Q: What are the target and the starting antibody Fv?

A: The target, a thioredoxin family protein from Actinotalea fermentans or possibly one domain of it: MGSDGRVVLYVRAGCHLCATGREVVAGVTEELGVPFNEVDIDVSPSTRSLFGELVPAVTVDGVLVDHWRIDPMRLRRALAGSA

The starting Fv: VH: QVQLQESGPGLVAPSQSLSITCTVSGFSLLIYRINWVRQPPGKGLEWLGMISPFGNTEYNSALKSRLSISKDNSKSQVFLKMNSLHTDDTARYYCARENRTGTFYWGQGTTVTVSS VL: DIVLTQSPASLSASVGETVTITCRASGNIDNYLAWYQQKQGKSPQLLVYYASSLADGVPSRFSGSGSGTQYSLKINSLQPDDFGSYYCQHTSSPYTFGGGTKLEIK

Predicted starting complex, target first:
């Protein structure tokens, strides 16, 4: 299972949905044997600008897969389709 | 104030293509998904597909081969195209903003009649 | 895809009565279910989200309940304005809808 940090979860402090989004992303990535990176959007002006109203957001290979209420099936499909 | 307004052709012949434009205001297409739903006369609601803030699309699997959704963020417009129309495609077509809860805020809809 | 089976398809009731409409999912949907009201010639309007949370401005005589695969919308003390069609929706992709329930005055 080759992985190079393809999955990125974007979050922000005080984000009510982010804990649930993290659980979903962690569950799917563990199931599939790949890592994910978590990024606090407020440490970078460009990331804050792009994701400021989308957190939690998950990307695979830079493509937004889902945001707010992250669907585990969408994430699974994105990781399978890239293979 | 959030608004979605659908504009379509009204009457279309079978085998031709349908194009509907959803013009939105009061919110950003860079933040909200837009969904398309149709309702045949006297019948229920059928989800057609959606387009995400970054332009990714998903479609109803039964209709996927005939559907295309795109948008122009600068014009605040979302486009639905459906090919190879049948009379069964006669319906009221809605665009809807997807709220954080996964629920929809609906436009008023536009009626499309597919008839010779 | 999740199939939502809504019951009954139509229902006649009098003002002041209490009615219950059900929505059964073909698989567990974890409360990702909404209820809409649609009046003749109008677009659907949100009543309930996440199975039991009332949308802003919806009267408290409406209530949603359920979990897993079984969900209900209850309307206490029916008012004249409550007659119309009701739809449940799975609020995750693909966004499937129940077949609808037409609530008519008796």
């Amino acid at each position: 299972m080759g992985s190079d940090g393809r999955v990125v979860l974007y979050v922000r402090a005080g984000c009510h949905l982010c804990a649930t989004g993290r659980e979903v992303v962690a569950g799917v990535t563990e199931e599939l044997g790949v890592p994910f990176n978590e990024v606090d959007i407020d440490v970078s002006p460009s990331t804050r600008s792009l994701f400021g109203e989308l957190v939690p957001a998950v990307t695979v290979d830079g493509v937004l897969v889902d945001h707010w209420r992250i669907d585990p099936m969408r994430l699974r499909r994105a990781l399978a389709g890239s293979a | 104030q959030v608004q979605l307004q659908e504009s379509g052709p009204g009457l279309v012949a079978p085998s031709q293509s349908l194009s509907i434009t959803c013009t939105v205001s009061g919110f950003s297409l860079l933040i909200y998904r837009i969904n398309w739903v149709r309702q045949p006369p006297g019948k229920g609601l059928e989800w057609l597909g959606m387009i995400s803030p970054f332009g990714n699309t998903e479609y109803n699997s039964a209709l996927k081969s005939r559907l295309s959704i795109s948008k122009d963020n600068s014009k605040s417009q979302v486009f639905l195209k459906m090919n190879s129309l049948h009379t069964d495609d006669t319906a009221r077509y809605y665009c809807a903003r997807e709220n954080r809860t996964g629920t929809f805020y609906w436009g008023q809809g536009t009626t499309v009649t597919v008839s010779s | 895809d999740i199939v939502l089976t809504q019951s009954p398809a139509s229902l006649s009731a009098s003002v002041g009565e209490t009615v219950t409409i059900t929505c059964r999912a073909s698989g567990n949907i974890d409360n990702y279910l909404a209820w809409y009201q649609q009046k003749q010639g109008k677009s659907p309007q949100l009543l309930v989200y996440y199975a039991s949370s009332l949308a802003d401005g919806v009267p408290s005589r409406f209530s949603g309940s359920g979990s897993g695969t079984q969900y209900s919308l209850k309307i206490n003390s029916l008012q004249p304005d409550d007659f119309g069609s009701y739809y449940c929706q799975h609020t995750s992709s693909p966004y499937t809808f129940g077949g609808g329930t037409k609530l008519e005055i008796k």

Numbering is sequential along each chain. Binder residues carry VH or VL, and unprefixed residues are the target's. All structures and effects here are computed, not measured.

Q: What is the site like?

A: It has a hydrophobic patch, with L50 and F51 in a helix, L54 in a loop and L64 in a strand. That strand runs from V63 to H67 and includes the acidic D66. A loop follows with W68, R69 and D71, then a helix with R74 and R77. The starting Fv meets the patch with CDR-H2 and the W68 loop with CDR-H1, CDR-H3 and VL.

Q: Is VL S93R + VL Y95F predicted to harm binding?

A: Yes, severely. In CDR-L3, VL S93 grazes D71 and R74, and VL Y95 hydrogen-bonds to R74. Phenylalanine lacks the hydroxyl for that bond, and arginine brings positive charge near R74. Either could hurt, but the mutant has no reliable pose to inspect.

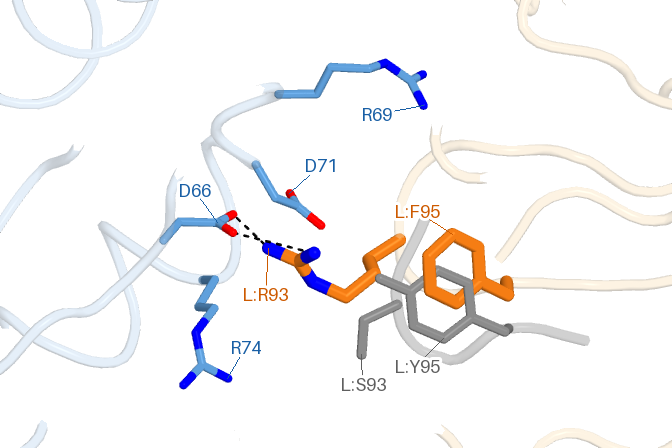
VL S93R + VL Y95F near D66, R69, D71 and R74, with old side chains gray, new ones orange and target residues blue. Only one of the repeated predictions is pictured each time, with dashes for its possible hydrogen bonds; some don't hold up in repeat predictions, and the text doesn't count them.

Q: Would VH N56G leave predicted binding unaffected?

A: No, it drops. VH N56 in CDR-H2 hydrogen-bonds to the backbone of L64, and glycine has no side chain to do so. The pose becomes uncertain, perhaps because nothing compensates for that loss.

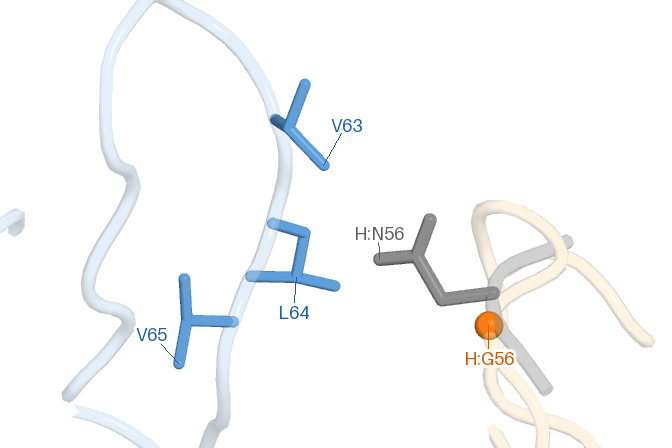
VH N56G beside V63, L64 and V65.

Q: Suppose someone swaps in VH T101V. Is that an expected upgrade?

A: No, more of a wash. This CDR-H3 residue bonds to R69 through its backbone, and the similarly shaped valine keeps the bond, so the hydroxyl seems dispensable. VH N56 also gains contact with V63, to no clear benefit.

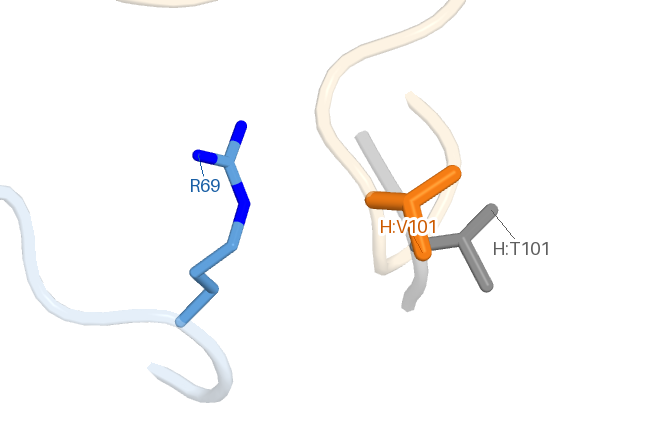
VH T101V next to R69.

Q: Is VH R33A + VL T91V a predicted upgrade over the running best, still the starting design?

A: No, a large downgrade, with no dependable pose. VH R33 in CDR-H1 forms a salt bridge with D66 and rests against H67, both beyond alanine's reach. That is a plausible cause, but VL T91 in CDR-L3, whose backbone bonds to R69, changes too.

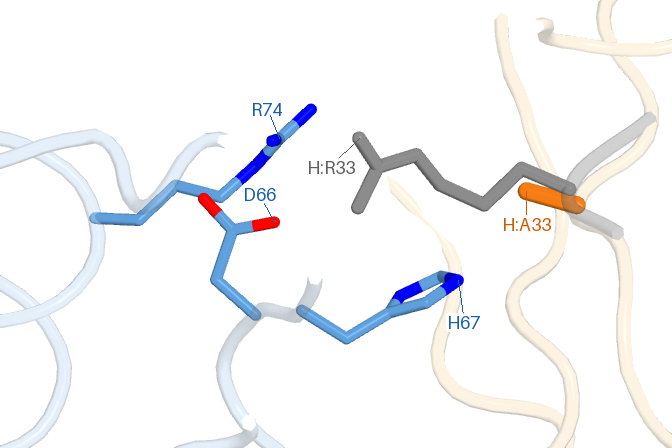
VH R33A near D66, H67 and R74, with the mutant laid onto the earlier pose.

Q: What does VH Y32F + VH R33N + VH N56G + VH R100L do to computed affinity?

A: It lowers it sharply and leaves the pose unresolved. Neutral asparagine cannot keep the D66 salt bridge, and glycine gives up the L64 bond. VH Y32 in CDR-H1 and VH R100 in CDR-H3, which both lie against W68, change as well, so the blame cannot be apportioned.

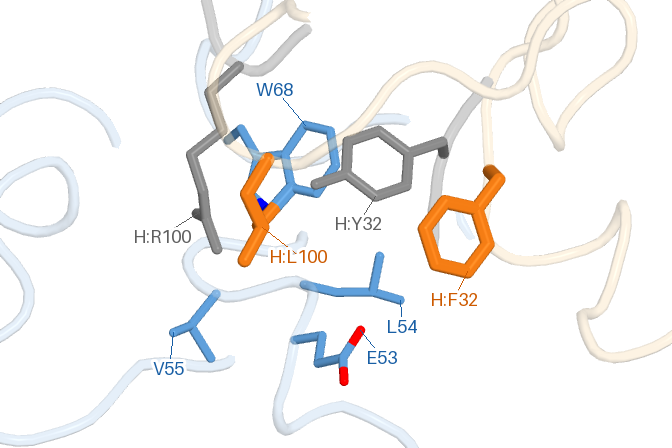
VH R100L and VH Y32F with E53, L54, V55 and W68.

Q: Is VH R100N + VL T91I likely to harm modelled binding?

A: Yes, badly, and no convincing pose emerges. Arginine's long chain can lie along the W68 ring, which asparagine may be too short to cover. Isoleucine also adds bulk where VL T91 bonds to R69. Neither effect is isolated.

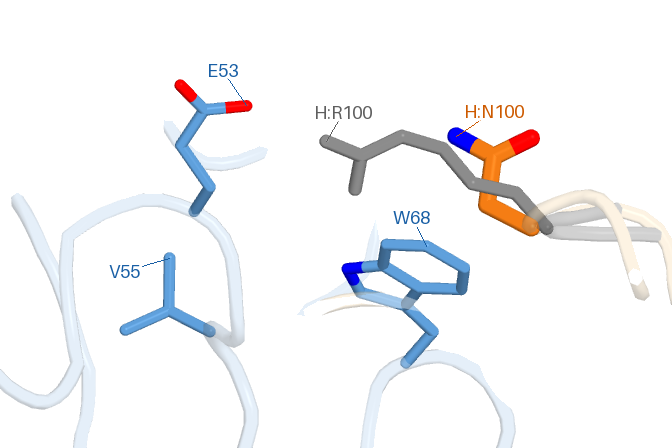
VH R100N near E53, V55 and W68.

Q: Is it true that VH F54Y + VH N56G + VH T101V + VL Y32W leaves predicted binding unaffected?

A: Yes, essentially. VH F54 in CDR-H2 sits against F51, L54 and L64. Tyrosine keeps the last two and hydrogen-bonds to the L50 backbone, while VH G56 and VH V101 make no lasting contact. In CDR-L1, tryptophan lies against R69 as VL Y32 does. Since VH N56G alone is unfavorable, something here appears to compensate, possibly the new bond.

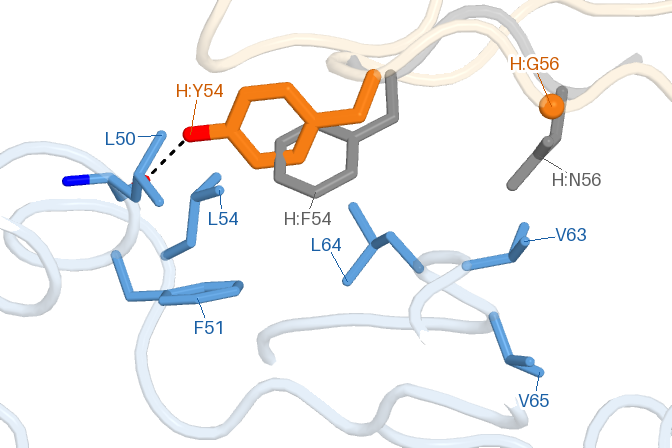
VH F54Y and VH N56G with L50, F51, L54, V63, L64 and V65.

Q: Suppose someone swaps in VH E98K + VL Y95P. Does predicted binding improve?

A: No, it is a downgrade, and the pose is uncertain. VH E98 in CDR-H3 only brushes W68, so contacts say little about reversing its charge. Proline removes the VL Y95 bond to R74 and may reshape CDR-L3.

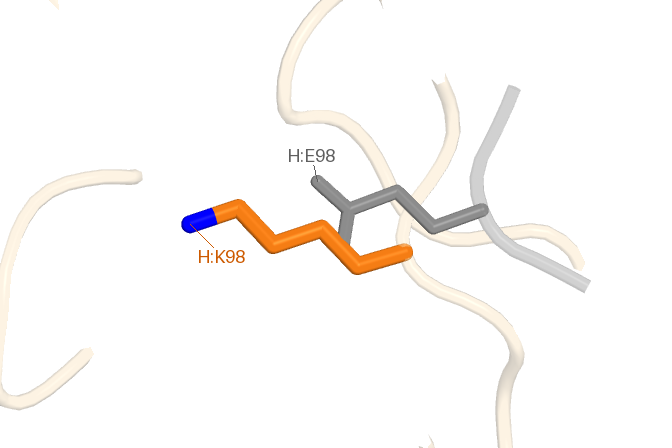
VH E98K, with no target residue close enough to be drawn.

Q: Is VH F54M an expected upgrade over the running best?

A: No, a downgrade. Methionine is hydrophobic but flexible, and lacks the flat ring that phenylalanine sets against F51, L54 and L64. The patch probably prefers an aromatic residue, though there is no trustworthy pose to confirm it.

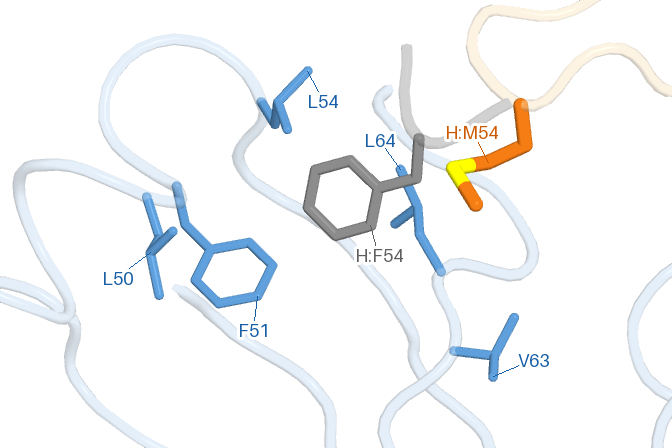
VH F54M near L50, F51, L54, V63 and L64.

Q: What does VH N56V + VH E98F + VL Y32I + VL T91Y do to modelled affinity?

A: It lowers it greatly. Valine cannot make the side-chain bond to L64, and isoleucine removes the ring against R69. Large rings at VH 98 and VL 91 may also crowd the loops facing W68 and R69. Without a settled pose, these remain guesses.

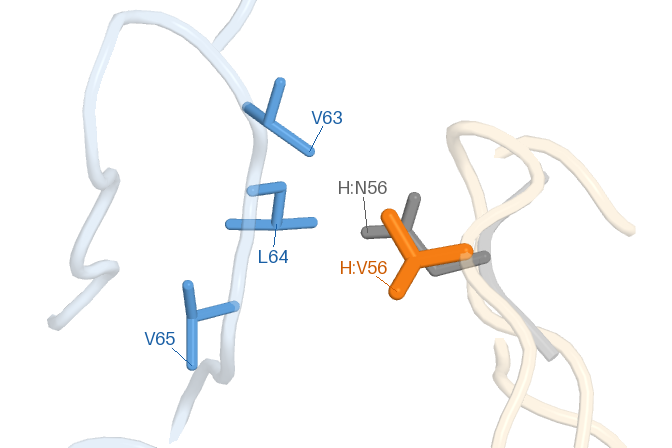
VH N56V beside V63, L64 and V65.

Q: Is VH S52Q predicted to harm binding?

A: No, it is predicted to help greatly. VH S52 in CDR-H2 makes no stable contact, whereas the longer glutamine hydrogen-bonds to the V65 backbone. Reaching this exposed strand edge probably anchors the loop, and VH N56 now also touches V63. This mutant becomes the running best.

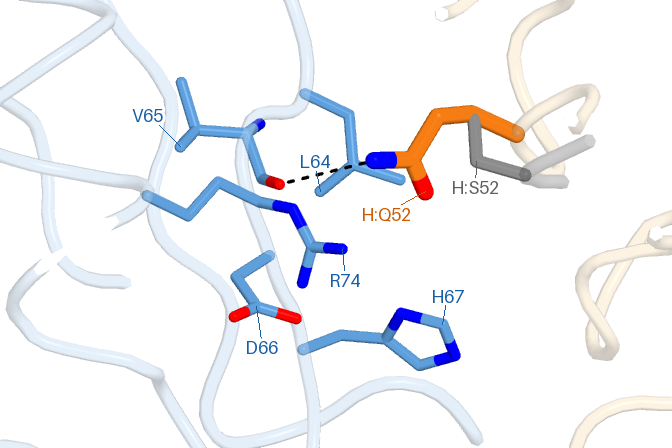
VH S52Q with L64, V65, D66, H67 and R74.

Q: Would VH F54L + VH E58Q + VH R100Y + VL S92G leave computed binding unaffected?

A: No, it drops steeply, and no firm pose remains. Leucine takes the ring off the hydrophobic patch, glutamine cancels the CDR-H2 salt bridge from VH E58 to R74, and tyrosine changes the partner of W68. In CDR-L3, VL S92 bonds to D71, and glycine lacks its hydroxyl. Several losses may add up.

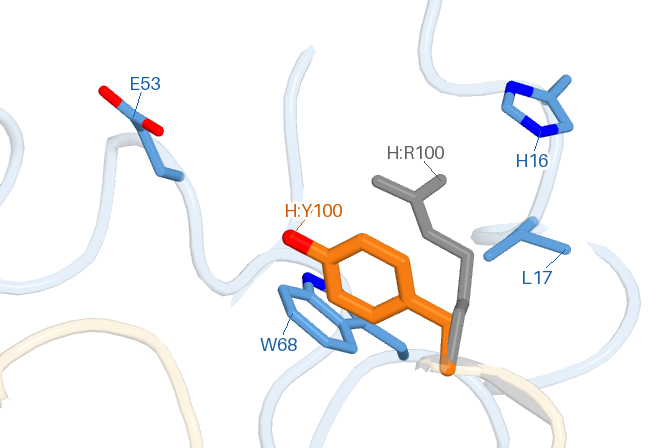
VH R100Y near H16, L17, E53 and W68, with the mutant laid onto the earlier pose.

Q: Suppose someone swaps in VH R33K + VH N56L + VL S93G + VL P94L. Is that a predicted upgrade?

A: Yes, an upgrade, and all four carry forward in the running best. Lysine keeps the D66 salt bridge, though it loses contact with H67 here and remains near the like-charged R74. VH L56 trades the L64 bond for nonpolar contact with V63 and V65, offering a surface that glycine cannot.

In CDR-L3, the backbone bond at VL 93 moves from R77 to R74, and VL L94 grazes R77 where proline has no steady contact. VH F54 gains L50, while VL S92 loses its bond to D71. No one replacement can take the credit.

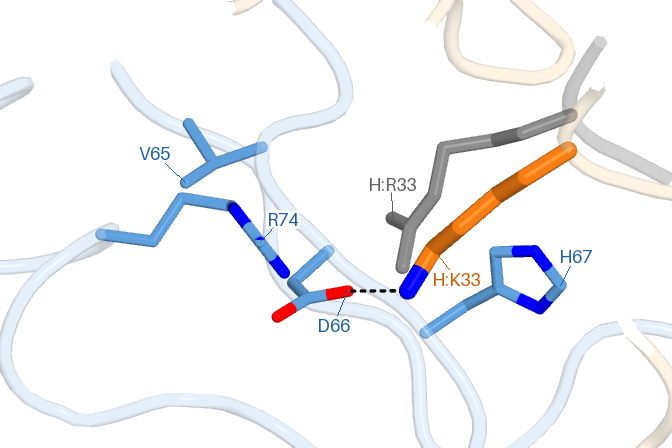
VH R33K with V65, D66, H67 and R74.

Q: Is VL Y32W an expected upgrade over the running best?

A: No, a sideways move, and it is not kept. Both rings lie against R69, so the larger one seems to add little. VL S92 regains its D71 bond, while VH E58 loses packing against R74.

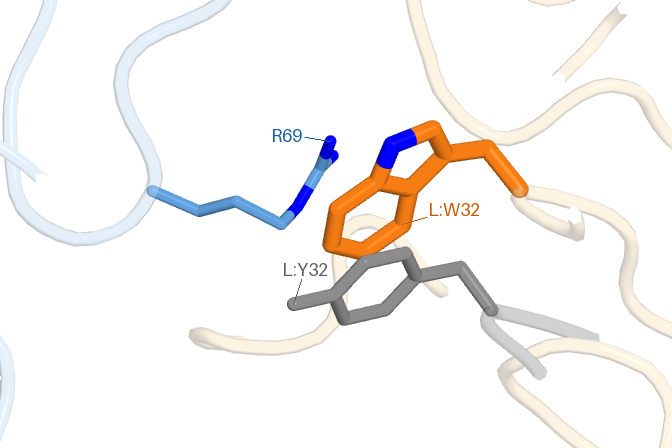
VL Y32W next to R69.

Q: What does VH I31N + VL Y32D do to predicted affinity?

A: It raises it, and both are kept. Aspartate turns the ring contact with R69 into a salt bridge. In CDR-H1, VH I31 touches E53, L54 and W68 and bonds to H67 through its backbone, while asparagine retains only E53. VH P53 picks up L54. The charge pairing is an appealing explanation, but the two replacements are not tested apart.

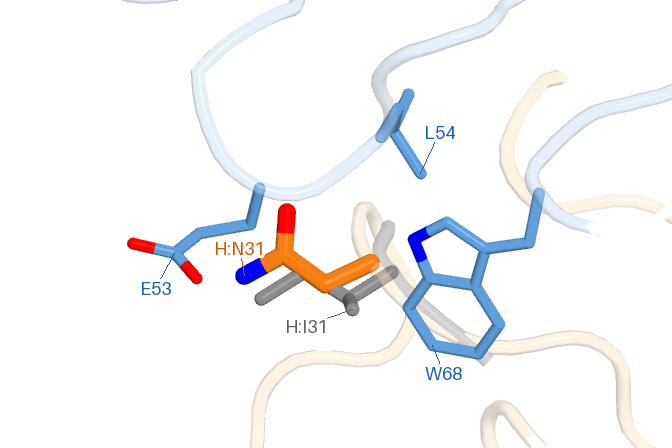
VH I31N near E53, L54 and W68.

Q: Which design is best overall?

A: That last mutant, predicted to bind far better than the start, with a confidently modelled interface. It carries VH I31N + VH R33K + VH S52Q + VH N56L + VL Y32D + VL S93G + VL P94L.

Its sequence: VH: QVQLQESGPGLVAPSQSLSITCTVSGFSLLNYKINWVRQPPGKGLEWLGMIQPFGLTEYNSALKSRLSISKDNSKSQVFLKMNSLHTDDTARYYCARENRTGTFYWGQGTTVTVSS VL: DIVLTQSPASLSASVGETVTITCRASGNIDNDLAWYQQKQGKSPQLLVYYASSLADGVPSRFSGSGSGTQYSLKINSLQPDDFGSYYCQHTSGLYTFGGGTKLEIK

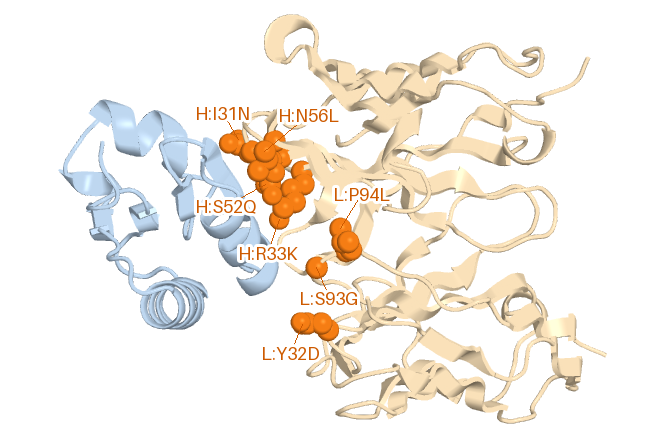
The whole final complex, with the target pale blue, the binder pale orange and side chains that differ from the start as orange spheres.

Q: What does this target want from a binder?

A: The predictions most clearly favor glutamine at VH 52, reaching the V65 backbone, and an aromatic ring at VH 54 on the hydrophobic patch. With support only from combined replacements, they favor leucine at VH 56 against V63 and complementary charges: a base at VH 33 for D66, glutamate at VH 58 for R74 and R77, and aspartate at VL 32 for R69. The best model also keeps VH Y32 and VH R100 against W68, and backbone bonds from VH T101 and VL T91 to R69.

They disfavor methionine at VH 54 and glycine alone at VH 56. Neutralizing VH 33 or VH 58, or replacing VH R100, VL T91 or VL Y95, also looks risky, though each is seen only alongside other changes.